User: The target is an antibiotic biosynthesis monooxygenase from Bacillaceae.

Target sequence: MQLQLRLLQANEEKGGELFRSLSKVAKSSREENGCIQYVLHRSLEDEDVYVLYETWTDEEALHNHIQSAHYQTYRSEIEPIVKDRSVYKLEKLGS

Starting nanobody, numbered sequentially: QVQLQESGGGLVQAGGSLRLSCAASEHTDSLKIAGWFRQAPGKEREFVAAIFLSLGKTYYADSVKGRFTISRDNAKRTQYLQMSSLKPEDTAVYYCAANDNYDGPYRESDYKYWGQGTQVTVSS

In silico complex, binder last:
Amino acid sequence: MQLQLRLLQANEEKGGELFRSLSKVAKSSREENGCIQYVLHRSLEDEDVYVLYETWTDEEALHNHIQSAHYQTYRSEIEPIVKDRSVYKLEKLGS
Amino acid sequence: QVQLQESGGGLVQAGGSLRLSCAASEHTDSLKIAGWFRQAPGKEREFVAAIFLSLGKTYYADSVKGRFTISRDNAKRTQYLQMSSLKPEDTAVYYCAANDNYDGPYRESDYKYWGQGTQVTVSS
Repeated sequence: MQLQLRLLQANEEKGGELFRSLSKVAKSSREENGCIQYVLHRSLEDEDVYVLYETWTDEEALHNHIQSAHYQTYRSEIEPIVKDRSVYKLEKLGS
Repeated sequence: QVQLQESGGGLVQAGGSLRLSCAASEHTDSLKIAGWFRQAPGKEREFVAAIFLSLGKTYYADSVKGRFTISRDNAKRTQYLQMSSLKPEDTAVYYCAANDNYDGPYRESDYKYWGQGTQVTVSS
């Protein structure tokens, strides 16, 4: 199981555009074989910050996602409108 | 911290071959993607090739497909770019790059670790 958290901060006044692009890619990503979870969140502390929480069955599933047309389209759409983008690989801790 | 060092650049005749090497200093077990980019004079740096280390899958820019081969020797912590059928338009500074997550392979902004570059000059 591959767990990832992606943080994205939009440029000023681009939060709506970022939300629309993230909503599209999330919808398509949930349809992928091997996608367990793909959930979009907005920060309560900063309206321009969005968080994707992703769970994939294995490395191959995550790799296929990154190579998909919907992923590549989303990356192209957000490149001019995102100020900051971070990725964290996660390990679930016990209990 | 991962430090990358390229070697193997130089002057070569059109139609010739050259192999670039990129050695990593440490902590390579966490790496997920190894890649090569290049920058010709007056142009922006562009994607050349990448390999996903665990799965062994390779990706190439259309301009080099069929002529260049990326590979990785994990025991030596070294990635390679074998270049053949070289053309004058392949003249550039070549940079190795690496990432410790699965973001990539095409966008240079996804890569965390970079070498200093090695010059490749292809004469006509």

Advisor: All structures and changes in binding described here are computed, not measured.

User: The binder's CDR3 residue Arg107 hydrogen-bonds to target Gln72 and Ser76, lies against Arg75 and pairs with Glu79. What would you anticipate from Arg107→Ser?

Advisor: A decline in predicted binding. No reliable bound arrangement emerges, perhaps because serine is too short to span that helix. The starting nanobody remains the template, the best design so far.

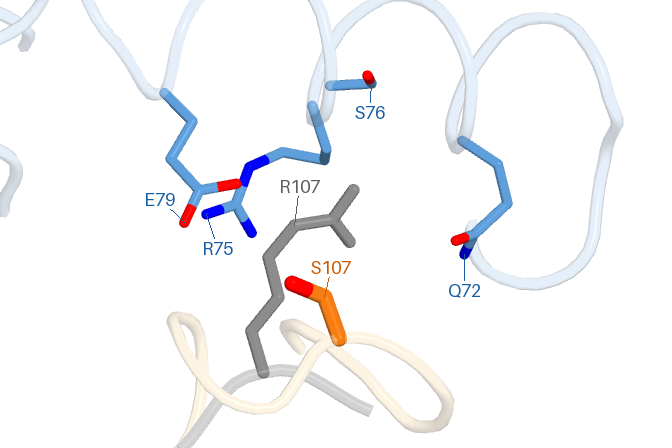
Arg107→Ser beside target Gln72, Arg75, Ser76 and Glu79, with the old side chain gray, the new one orange and target residues blue. Each close-up shows one of several predicted models, with close polar atoms joined by dashes; the text goes by what most predictions agree on, which may be fewer bonds.

User: In CDR2, Tyr59 hydrogen-bonds to target His63 and rests against it and Gln67. Is predicted binding weaker or stronger with Tyr59→Met?

Advisor: Neither, so the template stays. Methionine keeps only the Gln67 contact, suggesting that bulk here can do without the hydrogen bond.

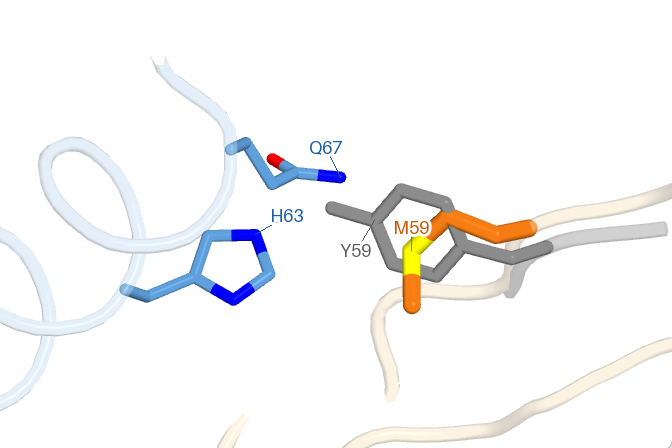
Tyr59→Met with target His63 and Gln67.

User: Asn101 in CDR3 touches target Val87. How does Asn101→Tyr alter recognition?

Advisor: Predicted recognition improves, and this becomes the template. The ring reaches both Val87 and Lys89 on the target strand. Binder Tyr102 also shifts from target Glu59 and Leu62 to His63, while binder Arg107 loses its salt bridge, so the gain may reflect rearrangement as much as the ring itself.

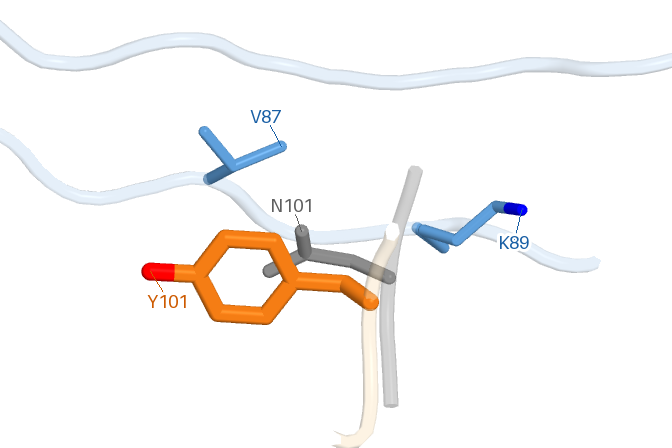
Asn101→Tyr with target Val87 and Lys89.

User: Asp103 in CDR3 forms salt bridges with target Arg6, Arg75 and Arg85 and a hydrogen bond with Tyr71. Is binding impaired by Asp103→Asn?

Advisor: Yes, severely in the prediction, which yields no dependable complex. Asparagine is similar in size but neutral, so the arginine cluster probably needs a negative charge. The template keeps Asp103.

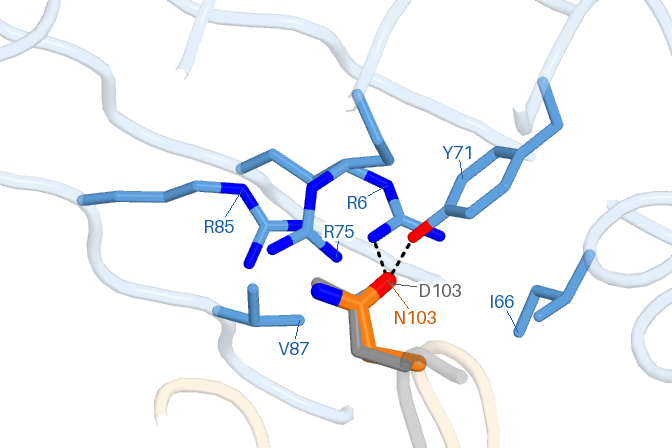
Asp103→Asn amid target Arg6, Ile66, Tyr71, Arg75, Arg85 and Val87.

User: Binder Phe52 contacts target Glu59 and His63, and binder Lys57 touches His63. Binder Tyr102 sits against His63 and Ile66, hydrogen-bonding to His63 and Gln67. Would Phe52→Trp + Lys57→Tyr + Tyr102→Phe bind weaker than the template, or stronger?

Advisor: Stronger, by prediction, and all three carry forward. Trp52 keeps both contacts, Tyr57 adds a hydrogen bond to target Glu60, and Phe102 keeps its packing without the hydrogen bonds. Aromatic rings seem to suit the helix around His63, but no single substitution can be credited.

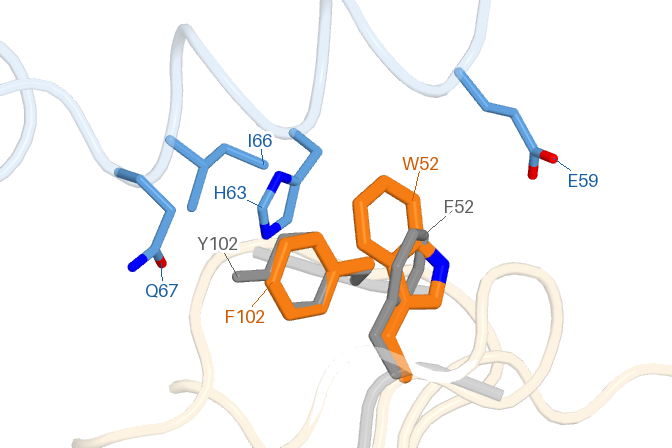
Tyr102→Phe and Phe52→Trp with target Glu59, His63, Ile66 and Gln67.

User: Binder Tyr59 still hydrogen-bonds to target His63 and leans on Gln67. What would you expect from Tyr59→Gly?

Advisor: A decline in modelled binding, so Tyr59 stays. Glycine makes no lasting contact, and binder Ser109 and Asp110 lose their links to target Arg85. Since methionine is tolerated, missing bulk is a likely cause, possibly with added backbone flexibility.

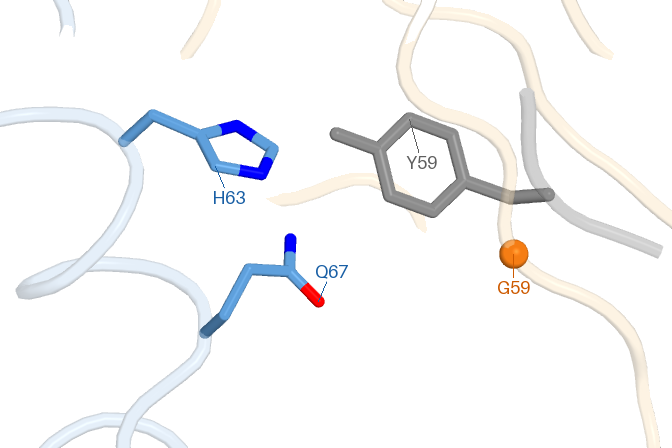
Tyr59→Gly with target His63 and Gln67.

User: Binder Tyr101 now contacts only target Val87. Weaker or stronger with the reversion Tyr101→Asn?

Advisor: Neither, as computed, and the template keeps tyrosine. Asparagine hydrogen-bonds to the Val87 backbone, while binder Asp103 loses its bond to target Tyr71. Tyrosine's earlier advantage apparently depends on the surrounding residues.

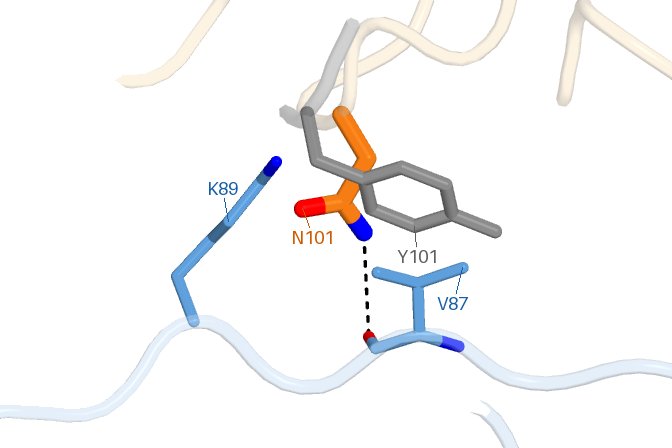
Tyr101→Asn with target Val87 and Lys89.

User: In CDR2, Ser54 hydrogen-bonds to target Glu59. In CDR3, Tyr106 touches target Gln72, and Ser109 hydrogen-bonds to Arg75, Glu79 and, through a backbone bond, Arg85. What does Ser54→Gly + Tyr106→Leu + Ser109→Thr do to recognition?

Advisor: Predicted recognition worsens, and none is kept. Thr109 preserves serine's bonds and adds packing against Glu79, whereas Gly54 and Leu106 hold no stable contact. Those two are the likelier causes, though this design cannot separate them.

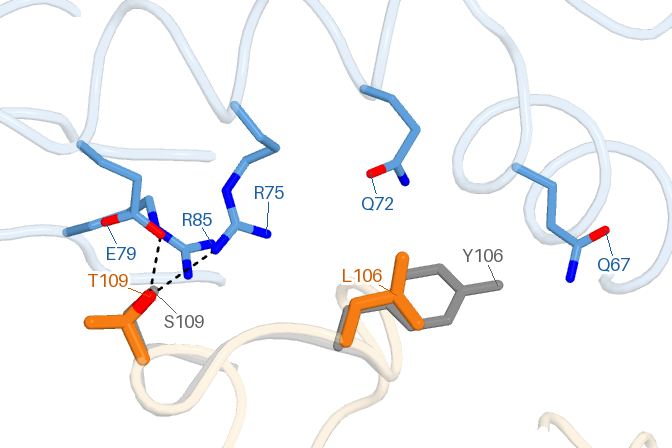
Ser109→Thr and Tyr106→Leu with target Gln67, Gln72, Arg75, Glu79 and Arg85.

User: Binder Arg107 hydrogen-bonds to target Gln72 and Ser76 and lies against Arg75 despite their like charges. Does Arg107→Asp impair binding?

Advisor: Yes, predicted binding falls sharply, with no trustworthy placement of the binder, so Arg107 stays. Like serine, aspartate probably lacks the reach, and it may also be repelled by target Glu79.

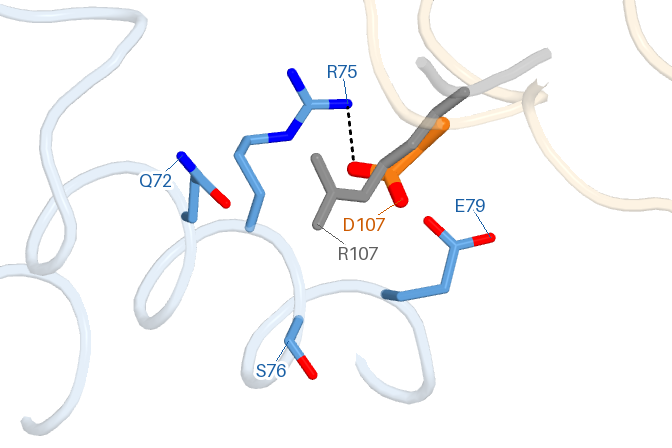
Arg107→Asp with target Gln72, Arg75, Ser76 and Glu79.

User: Binder Asp103 now pairs with target Arg6 and Arg85 and hydrogen-bonds to Tyr71 and Arg75. Would the Asp103→Glu variant be weaker or stronger than the template?

Advisor: Probably neither; predicted binding is roughly equal, and the template stands. Glutamate retains both salt bridges and packs against target Arg6 and Val87. Set beside asparagine, this suggests that charge matters more than length.

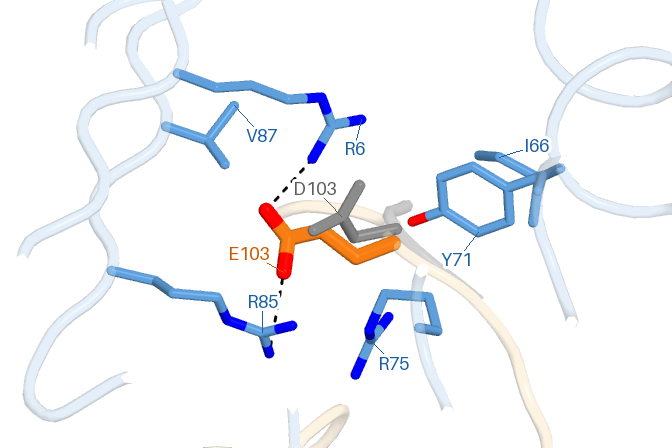
Asp103→Glu amid target Arg6, Ile66, Tyr71, Arg75, Arg85 and Val87.

User: Binder Ser109 has hydrogen bonds with target Arg75, Glu79 and Arg85. What outcome would you anticipate for Ser109→Asp?

Advisor: A predicted decline, so serine stays. Aspartate forms salt bridges with Arg75 and Arg85 but loses the Glu79 bond. A hydroxyl can partner either charge, whereas a carboxylate may repel Glu79 and compete with binder acids already serving those arginines.

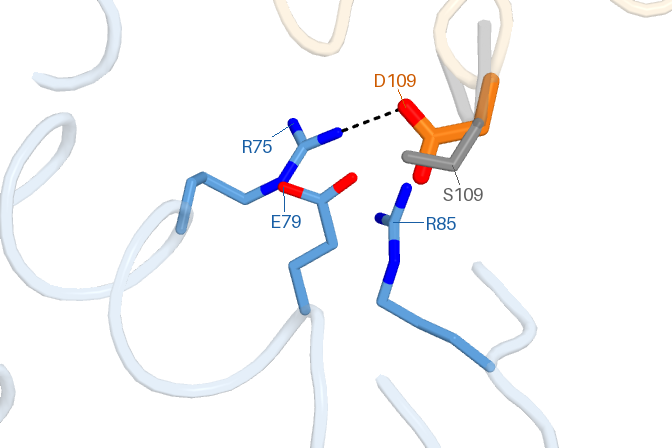
Ser109→Asp with target Arg75, Glu79 and Arg85.

User: Gly104 in CDR3 only grazes target Ile66. Stronger or weaker with Gly104→Glu?

Advisor: Stronger in the prediction, making this the template. Glutamate lies against target Ile66, Tyr71 and Arg75 and forms a salt bridge with Arg75, although binder Asp103 loses its backbone hydrogen bonds. Filling the space that glycine leaves empty plausibly explains the gain.

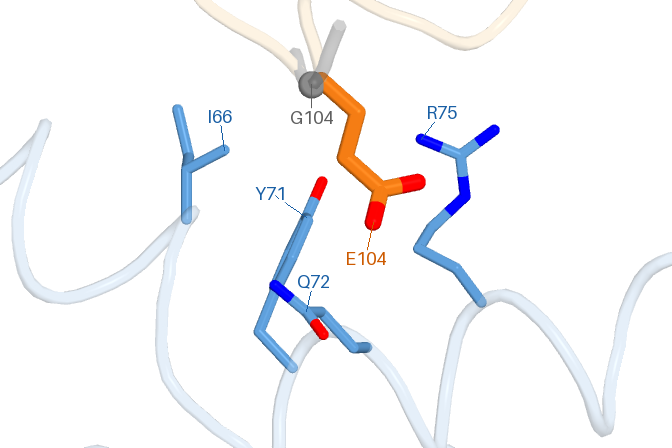
Gly104→Glu with target Ile66, Tyr71, Gln72 and Arg75.

User: Asn99 in CDR3 has no persistent contact with the target. How does Asn99→Gln affect recognition?

Advisor: Modelled recognition improves, and Gln99 joins the template. Glutamine makes no persistent contact either, and binder Trp52 stops packing against target Glu59, so the contacts do not explain the result.

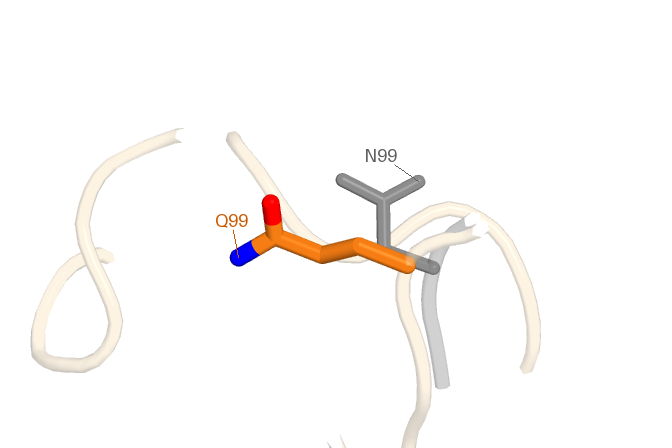
Asn99→Gln, with no target residue near enough to be drawn.

User: Binder Phe102 now nestles among target Gln4, Glu59, Leu62 and Lys89, with a backbone hydrogen bond to Gln4. Is binding impaired by Phe102→Ser?

Advisor: Yes, it is predicted to weaken, so Phe102 stays. Serine merely brushes target Glu59, Leu62, Ile66 and Lys89, and binder Glu104 loses its salt bridge. A small side chain probably leaves this pocket between helix and strands underfilled.

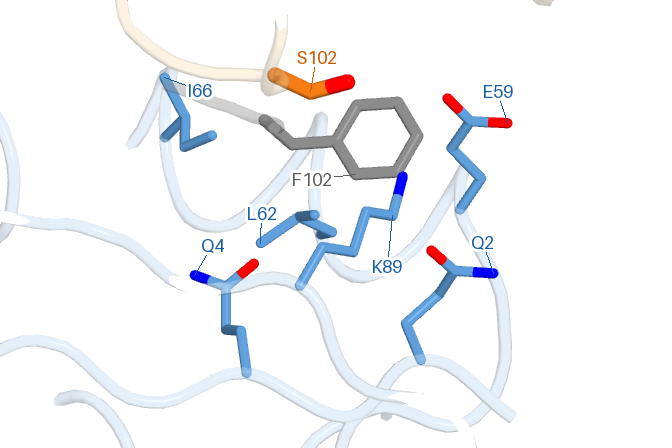
Phe102→Ser with target Gln2, Gln4, Glu59, Leu62, Ile66 and Lys89.

User: Replacing that same ring and its contacts, would Phe102→Val bind weaker than the template, or stronger?

Advisor: Much weaker, the prediction says, and the template is unchanged. Valine reaches only target Leu62, and the binder's Glu104 salt bridge again disappears. Hydrophobicity alone seems unable to replace a broad ring. The contacts do not explain why valine fares worse than serine.

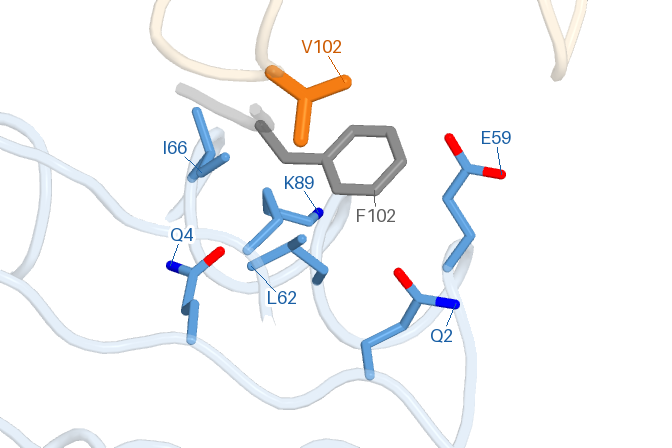
Phe102→Val with target Gln2, Gln4, Glu59, Leu62, Ile66 and Lys89.

User: Binder Glu104 rests against target Ile66, Tyr71 and Arg75, forming a salt bridge with Arg75. What would you expect from Glu104→Met?

Advisor: Essentially no change in predicted binding, so glutamate stays. Methionine still lies against Tyr71 and Arg75 with no salt bridge, suggesting that occupying this space matters more than charge.

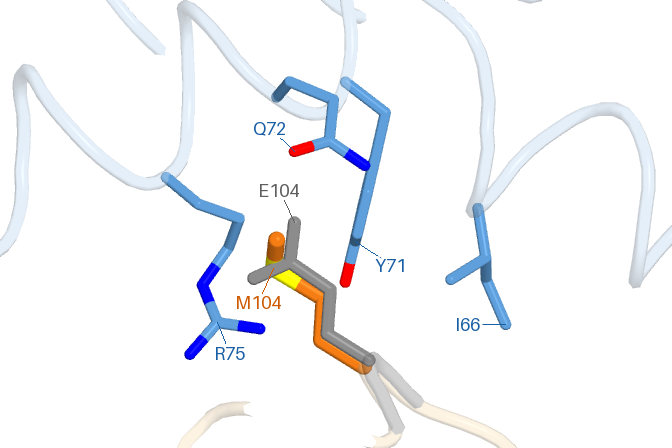
Glu104→Met with target Ile66, Tyr71, Gln72 and Arg75.

User: Which design is best overall?

Advisor: The one carrying Phe52→Trp + Lys57→Tyr + Asn99→Gln + Asn101→Tyr + Tyr102→Phe + Gly104→Glu. It is predicted to bind far better than the start, with a confidently modelled interface.

Its sequence: QVQLQESGGGLVQAGGSLRLSCAASEHTDSLKIAGWFRQAPGKEREFVAAIWLSLGYTYYADSVKGRFTISRDNAKRTQYLQMSSLKPEDTAVYYCAAQDYFDEPYRESDYKYWGQGTQVTVSS

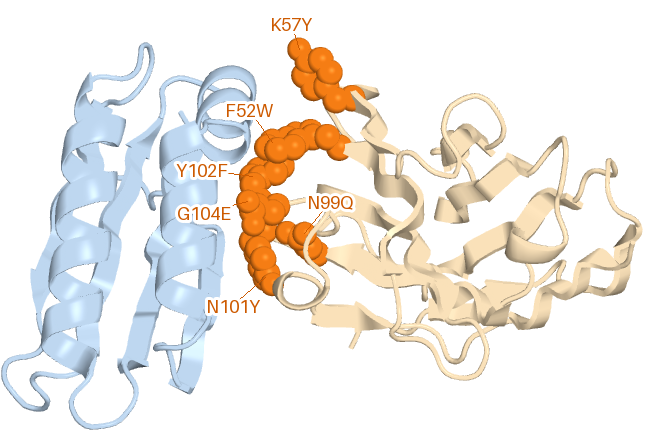
The whole final complex, with the target pale blue, the binder pale orange and side chains that differ from the start as orange spheres.

User: What does this target want from a binder?

Advisor: In CDR3, the predictions favor an acid at 103, either aspartate or glutamate, facing target Arg6, Arg75 and Arg85. Binder Asp110 also pairs with the latter two, though it is never varied. They favor an aromatic ring at binder 102, a long side chain at 104 against target Tyr71 and Arg75, and arginine at 107 along the helix bearing Glu79. Glutamine at binder 99 helps for unclear reasons, while 101 accepts tyrosine or asparagine.

In CDR2, they favor bulk at 59 and, on evidence from a combined design, tryptophan at 52 and tyrosine at 57 around target His63. Binder Ser54 and Tyr106 are worth keeping, though neither is tested alone.

They disfavor neutralizing binder 103, shortening 107, shrinking 102, putting glycine at 59 or 104, and placing aspartate at 109, where new salt bridges still come with weaker predicted binding.